Student: A phenylalanine lies exposed on a strand of our target, the beta-hydroxyacyl-ACP dehydratase from Treponema, in a site rich in charged residues. What suits such a surface?

The target is: MIIEHDELSTLVPHSGKMFIIDRISDADAKAWKIESQTKITRDFMFYDEKLDAAPNYACFEIIAQTISALTGLYARENGLPPNMGFILSVSNLHFEFDSIKEGQIVTAQAQREAAVDNVYSFTAELFLDGKPAGSGNLTVMEASE

The starting antibody Fv is: VH: QVQLQESGPGLVKPSETLSLTCTVSGFDFSFSIIHWVRQAPGKGLEWLGVINGDGNTTYNTPFTSRLTISVDTSKNQFSLKLSSVTAADTAVYYCAREGKSRSFHWGQGTLVTVSS VL: EIVLTQSPDFQSVTPKEKVTITCRASQSVSGYLHWYQQKPDQSPKLLIKHASTLESGIPSRFSGSGSGTDFTLTINSLEAEDAATYYCQQLYTYPFTFGQGTKLEIK

Backbone model:
Amino acid sequence: MIIEHDELSTLVPHSGKMFIIDRISDADAKAWKIESQTKITRDFMFYDEKLDAAPNYACFEIIAQTISALTGLYARENGLPPNMGFILSVSNLHFEFDSIKEGQIVTAQAQREAAVDNVYSFTAELFLDGKPAGSGNLTVMEASE
Amino acid sequence: QVQLQESGPGLVKPSETLSLTCTVSGFDFSFSIIHWVRQAPGKGLEWLGVINGDGNTTYNTPFTSRLTISVDTSKNQFSLKLSSVTAADTAVYYCAREGKSRSFHWGQGTLVTVSS
Amino acid sequence: EIVLTQSPDFQSVTPKEKVTITCRASQSVSGYLHWYQQKPDQSPKLLIKHASTLESGIPSRFSGSGSGTDFTLTINSLEAEDAATYYCQQLYTYPFTFGQGTKLEIK
Repeated sequence: MIIEHDELSTLVPHSGKMFIIDRISDADAKAWKIESQTKITRDFMFYDEKLDAAPNYACFEIIAQTISALTGLYARENGLPPNMGFILSVSNLHFEFDSIKEGQIVTAQAQREAAVDNVYSFTAELFLDGKPAGSGNLTVMEASE
Repeated sequence: QVQLQESGPGLVKPSETLSLTCTVSGFDFSFSIIHWVRQAPGKGLEWLGVINGDGNTTYNTPFTSRLTISVDTSKNQFSLKLSSVTAADTAVYYCAREGKSRSFHWGQGTLVTVSS
Repeated sequence: EIVLTQSPDFQSVTPKEKVTITCRASQSVSGYLHWYQQKPDQSPKLLIKHASTLESGIPSRFSGSGSGTDFTLTINSLEAEDAATYYCQQLYTYPFTFGQGTKLEIK
């Protein structure tokens, strides 16, 4: 399933420059798996003119918005209201690069590993122009209604 | 459905430049990641390099001085040029798109023979 | 660069038998390893992605296992159409590399 930028913006609470992912290149809400792509441009929120690049920690926000899109897609497919989520913890997050150059494509894959009540654990994998380039574990709490 | 079709000259003389194209359809060019791989007759597979839709490349080290991979989005084409070829460059050349879950979607391949 | 060594190089096999092909990496590739099947005059066909995930449309007699440096492709109950050359590929780091290949023939 591919979700382009215009439709994608309806699945997440972020807007304008705060919304940084470009598209969903694959998703399976039933399996709680998602893949996003983000092309780094000079207009990218985290683009640093001194580096002439985006710093690697921008990928944390890419992962966060990718997970937010998955939860938004799940809610839409199940007739549920959109929910806000909070990142409770991040562990084992590492990047094999210091920065991302203009024109490079960041692919982020996220998968839910566990759910207890409104708390979910995810694994995330990062790819830079197709090269495996990082990973992490995230624990997310869905907001109470 | 993604389709990739390689095309090239078939025969190239030693010391000349090998030029190939990979024409692609059925996917968004802007977020494409295309790999080039070759296979000498009766031999294994050798990764040559990768390019994205914005033209960012990474080449396998032995080829960095001879290999150019490029993209022309107006023609939906990726291109490979290998300079100063020898008989060792005789191979079937493949382009492959990196797809869902990092699977490769391969073209049919095109044989290039380096011979005088 | 990461060298992948397959075993065996060649095997002649009777239909219905179980076949095991190994791939050993010179350093850890975590789970970033694919398996391909290639028949004469054809492009490689993806069988197994990320060490153990069966690609859509591939018969369930194929399976993969392993992580780190040691990987195995298994064909349970070989069919005549499985006569081909099999390659492993690591996708952990550039340059991506392939094993030397394992040719299976039918007796």

Tutor: The structures are computed rather than measured, so read every binding effect as a prediction. H: and L: mark the binder's heavy and light chains, target residues have no prefix, and each chain is numbered sequentially. The best design so far is the template.

Student: Does tyrosine in place of H:Phe31, with phenylalanine in place of H:Lys100, favour binding?

Tutor: It strongly disfavours predicted binding. H:Phe31 rests against Asp22, Arg23, Gln37 and Lys39, and H:Lys100 against Asp26. This candidate cannot be placed reliably, so the cause is unclear.

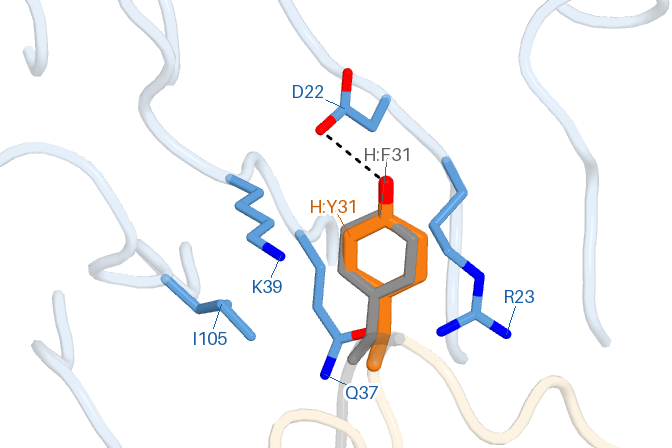
Tyrosine in place of H:Phe31 near Arg23 and Gln37, with the old side chain gray, the new orange and target residues blue. Only one of the repeated predictions is pictured each time, with dashes for its possible hydrogen bonds; the text goes by what most predictions agree on, which may be fewer bonds.

Student: Which way does binding move with aspartate in place of H:Ser30 and methionine in place of H:Phe31?

Tutor: Sharply upward in the prediction, making this the template. Aspartate keeps the backbone hydrogen bond to Lys39, while flexible methionine keeps the ring's partners and adds Ile105. Elsewhere, H:Ser101 gains hydrogen bonds to Asp26 and Glu35, and L:His50 meets Phe127. Neither mutation can take sole credit.

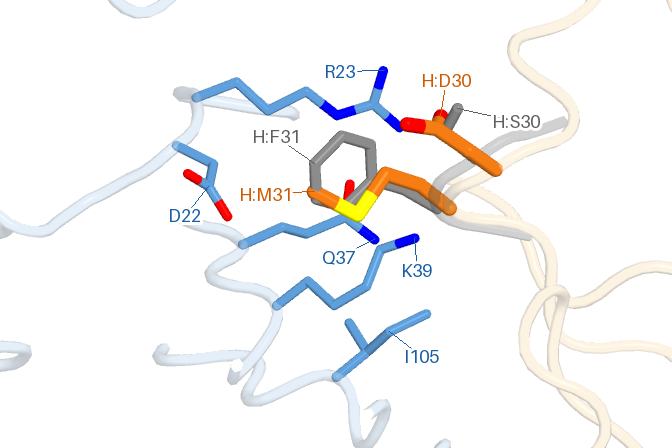
Aspartate in place of H:Ser30 and methionine in place of H:Phe31, near Lys39 and Ile105.

Student: How would you rate lysine in place of L:Gly31?

Tutor: Beneficial, the prediction says, and it joins the template. Glycine has no lasting contact, whereas lysine forms a salt bridge with Glu125, which probably explains the gain.

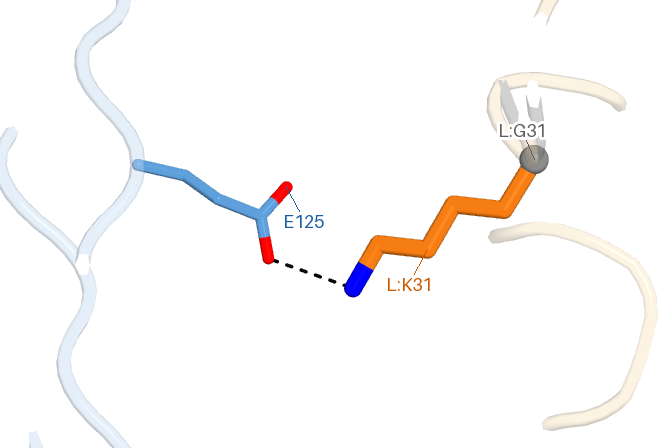
Lysine in place of L:Gly31, beside Glu125.

Student: Is the binder improved by phenylalanine in place of H:Asp54 and asparagine in place of L:Tyr32?

Tutor: It appears not; modelled binding worsens greatly. Phenylalanine lies against Glu102 and Gly103 but cannot keep aspartate's salt bridge to Lys39. The shorter asparagine loses tyrosine's hydrogen bond to Glu125 and only grazes Phe127 and Pro132. Either loss could matter.

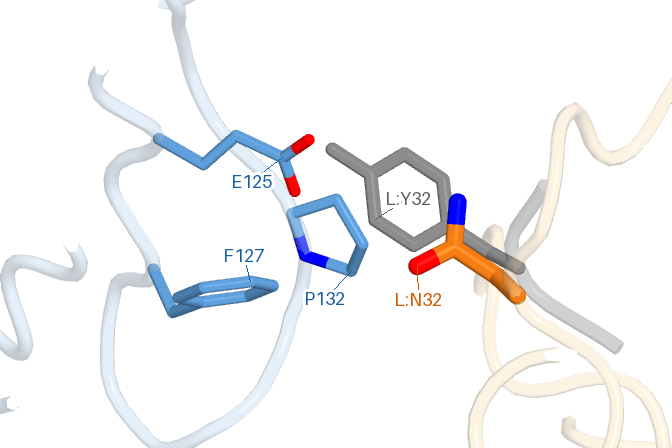
Asparagine in place of L:Tyr32, with Glu125, Phe127 and Pro132.

Student: Alanine in place of L:Tyr92 would impair recognition. True?

Tutor: Not true; predicted recognition stays about steady, and the template stands. Both residues merely brush Lys131 and Pro132, so this ring seems dispensable.

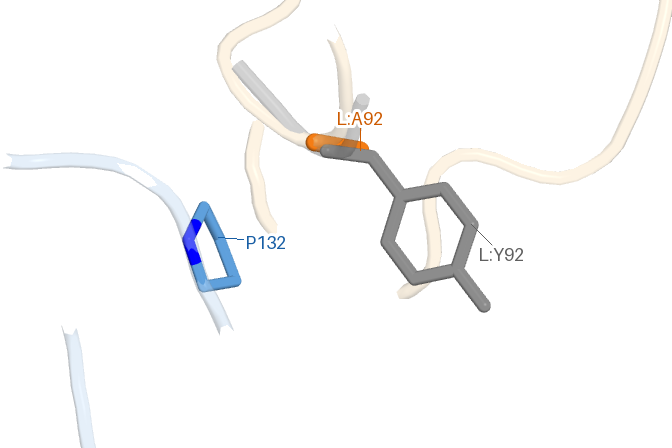
Alanine in place of L:Tyr92, near Pro132.

Student: Is binding better or worse with glycine in place of H:Val50 and serine in place of L:His50?

Tutor: Far worse, as computed. Glycine gives up valine's faint contact with Asp129, and serine loses histidine's packing against Phe127. H:Asn52 also stops resting on Asp129. The smaller residues may leave this patch poorly covered.

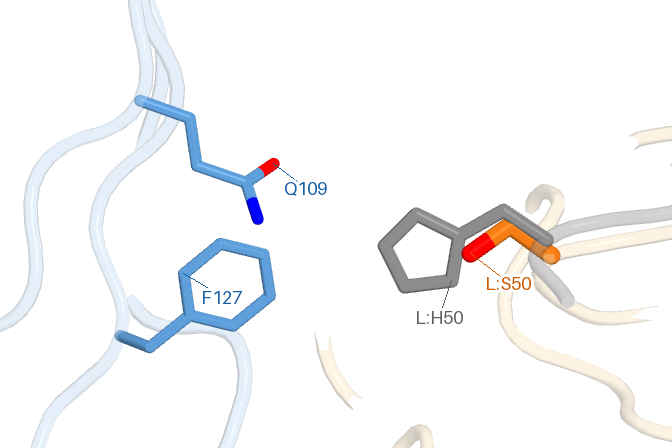
Serine in place of L:His50, with Gln109 and Phe127.

Student: Does arginine in place of H:Met31, with leucine in place of H:Arg102, favour or disfavour binding?

Tutor: It heavily disfavours modelled binding. In the template, methionine nestles among residues including Arg23 and Lys39, where another positive charge might be repelled. H:Arg102 covers Phe127 and Pro132 and hydrogen-bonds to the Gly130 backbone, which leucine's side chain cannot do. With no dependable structure for the candidate, both explanations are tentative.

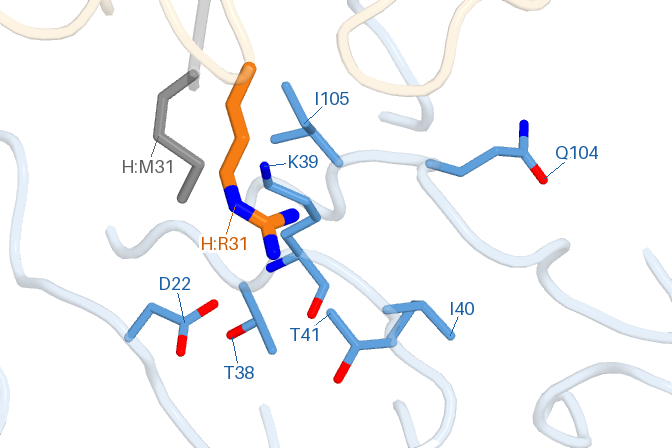
Arginine in place of H:Met31, laid onto the template's pose near Asp22, Lys39 and Ile105.

Student: In which direction do asparagine in place of L:Lys31 and phenylalanine in place of L:Tyr32 take binding?

Tutor: Downward, by prediction. The ring still covers Phe127 and Pro132, but both the salt bridge and the hydrogen bond to Glu125 disappear, suggesting that this carboxylate needs polar partners.

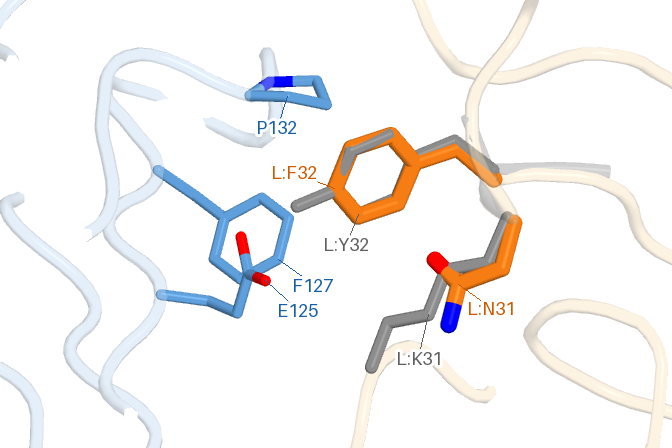
Asparagine in place of L:Lys31 and phenylalanine in place of L:Tyr32, with Glu125, Phe127 and Pro132.

Student: How do you rate threonine in place of H:Glu98 with glutamine in place of L:Tyr94?

Tutor: Most likely very harmful to predicted binding. H:Glu98 only skims Gly130, while L:Tyr94 leans on Lys131. The candidate has no trustworthy binding arrangement, so contacts cannot apportion the blame.

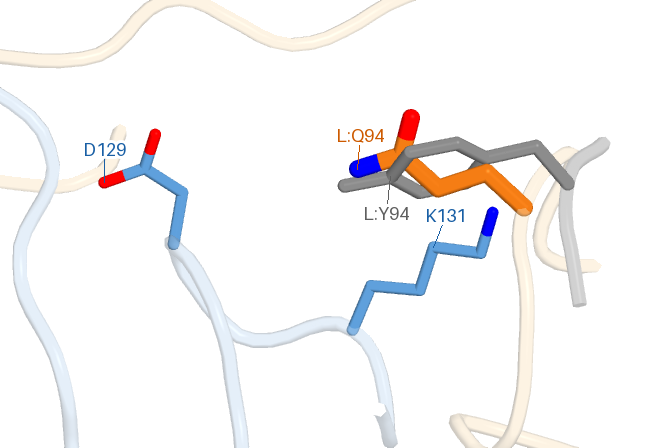
Glutamine in place of L:Tyr94, laid onto the template's pose near Asp129 and Lys131.

Student: Do tyrosine in place of H:Asn56 and tyrosine in place of L:Leu91 improve the binder?

Tutor: Apparently not; computed binding falls steeply. H:Tyr56 spreads over Lys101 through Gln104, trading a hydrogen bond to the Gly103 backbone for one to that of Glu102. L:Tyr91, like leucine, hardly reaches Pro132. Meanwhile L:Lys31 loses its bridge to Glu125, so the added bulk may shift the fit.

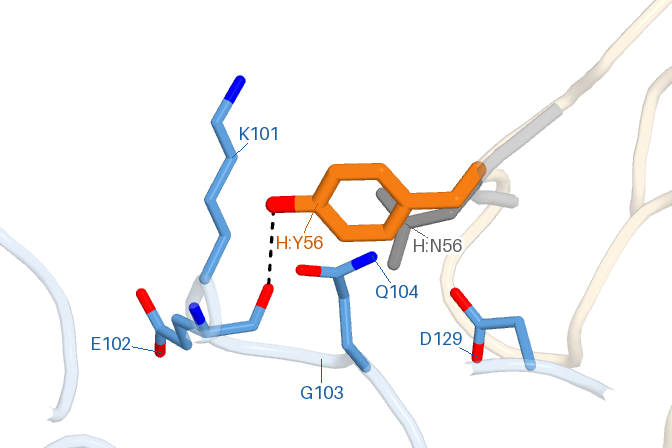
Tyrosine in place of H:Asn56, with Lys101, Glu102, Gly103 and Gln104.

Student: Is it true that glutamine in place of H:Asn52 would impair recognition?

Tutor: True, and severely, in the prediction. Asparagine hydrogen-bonds to both Asp129 and the Gly103 backbone. Glutamine carries the same amide one carbon farther out, perhaps too far, though its complex is too uncertain to show this.

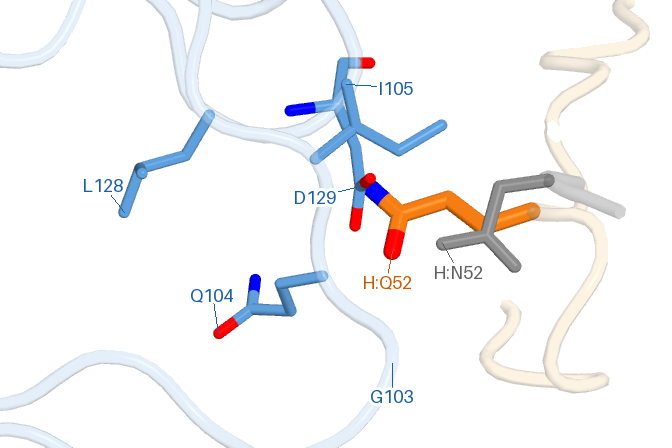
Glutamine in place of H:Asn52, laid onto the template's pose near Gly103 and Asp129.

Student: Do phenylalanine in place of H:Met31 and aspartate in place of L:Thr93 leave binding better or worse?

Tutor: Better, as modelled, and both enter the template. Aspartate forms a salt bridge with Lys131, which threonine scarcely reaches, and L:Phe96 now meets that lysine too. H:Phe31 keeps Arg23 and Gln37 and gains Asp22, but loses Thr38, Lys39 and Ile105. The new charge pair is a plausible cause, but neither mutation appears alone.

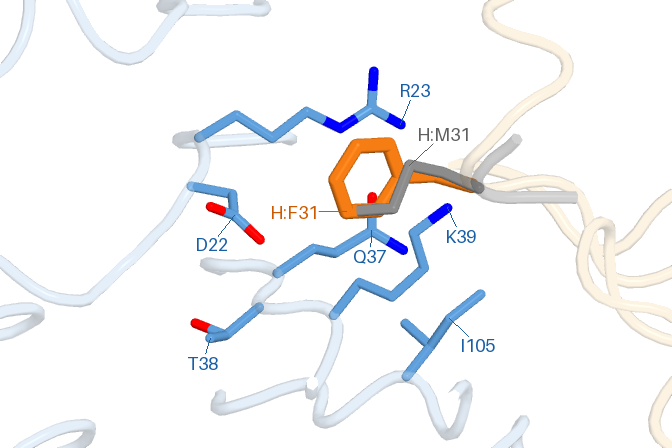
Phenylalanine in place of H:Met31, with Asp22, Arg23 and Gln37.

Student: Does aspartate in place of H:Arg102 favour or disfavour binding?

Tutor: Neither, by prediction, so arginine stays. Aspartate gives up Phe127 and the Gly130 backbone bond and sits near the like-charged Glu35, but a new hydrogen bond to Gln109 may compensate.

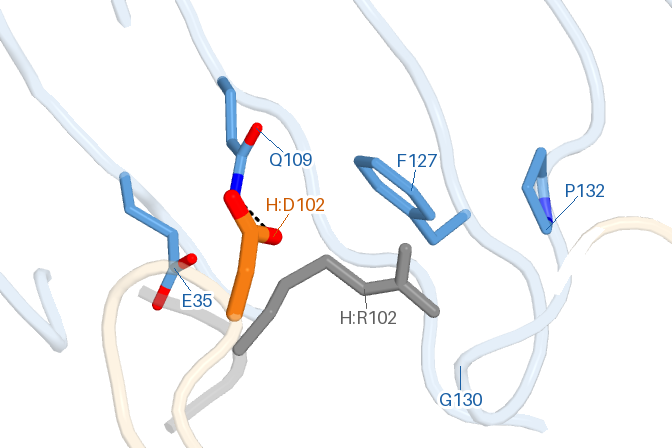
Aspartate in place of H:Arg102, with Glu35, Gln109 and Phe127.

Student: Which way does binding go with valine in place of H:Arg102?

Tutor: Downward; predicted binding deteriorates. Valine still touches Phe127 but loses the Gly130 bond, and H:Lys100 loses its salt bridge to Asp26. Since aspartate is tolerated, hydrogen bonding may matter more here than charge.

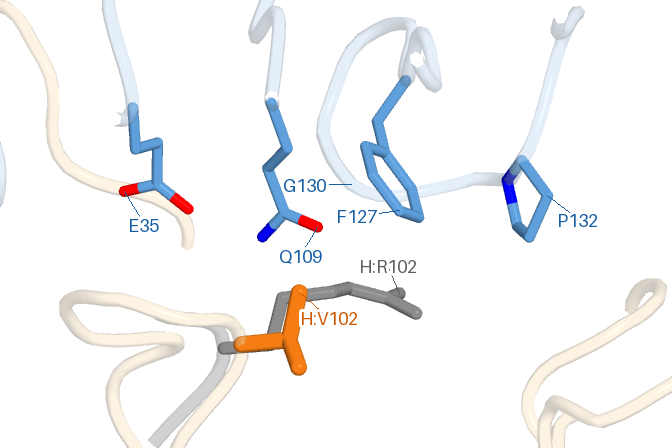
Valine in place of H:Arg102, with Phe127 and Gly130.

Student: How does phenylalanine in place of H:Ser101 rate?

Tutor: Most likely neutral for modelled binding, so serine stays. The ring contacts Asp26, Lys33, Ile34, Glu35 and Gln109, and the backbone bond to Glu35 survives. That packing may simply offset losing serine's hydrogen bond to Asp26.

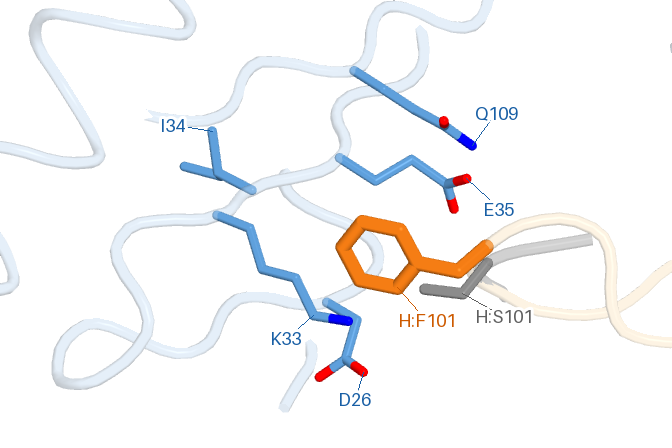
Phenylalanine in place of H:Ser101, with Asp26, Glu35 and Gln109.

Student: Which candidate ranks highest overall?

Tutor: The one carrying H:Asp30, L:Lys31 and L:Asp93, with H:Phe31 as at the outset. It is predicted to bind far better than the start, with a confidently modelled interface.

Its sequence is: VH: QVQLQESGPGLVKPSETLSLTCTVSGFDFDFSIIHWVRQAPGKGLEWLGVINGDGNTTYNTPFTSRLTISVDTSKNQFSLKLSSVTAADTAVYYCAREGKSRSFHWGQGTLVTVSS VL: EIVLTQSPDFQSVTPKEKVTITCRASQSVSKYLHWYQQKPDQSPKLLIKHASTLESGIPSRFSGSGSGTDFTLTINSLEAEDAATYYCQQLYDYPFTFGQGTKLEIK

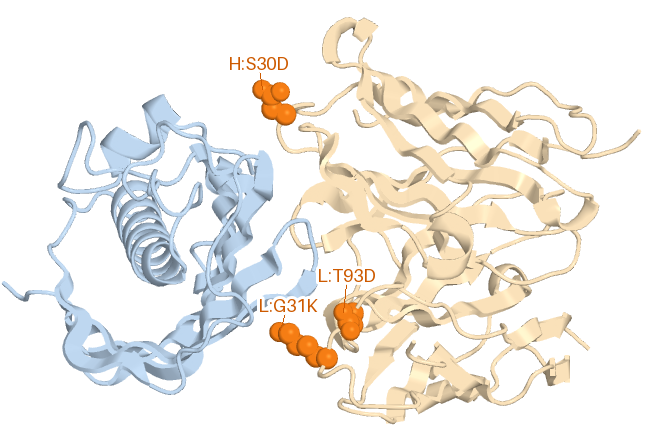
The whole complex, with the target pale blue, the binder pale orange and side chains differing from the start as orange spheres.

Student: What does this target want from a binder?

Tutor: The predictions favour complementary charges: L:Lys31 for Glu125, most clearly, then L:Asp93 for Lys131, H:Asp54 for Lys39 and H:Lys100 for Asp26. They favour rings over the exposed Phe127, from L:His50 and L:Tyr32, whose hydroxyl also serves Glu125. They prefer the short amide of H:Asn52, phenylalanine or methionine at H:31, and a hydrogen-bonding side chain at H:102. Much of this rests on paired mutations, but it argues against lengthening H:Asn52, shrinking the rings over Phe127, stripping Glu125 of partners, or adding bulk merely to touch more surface.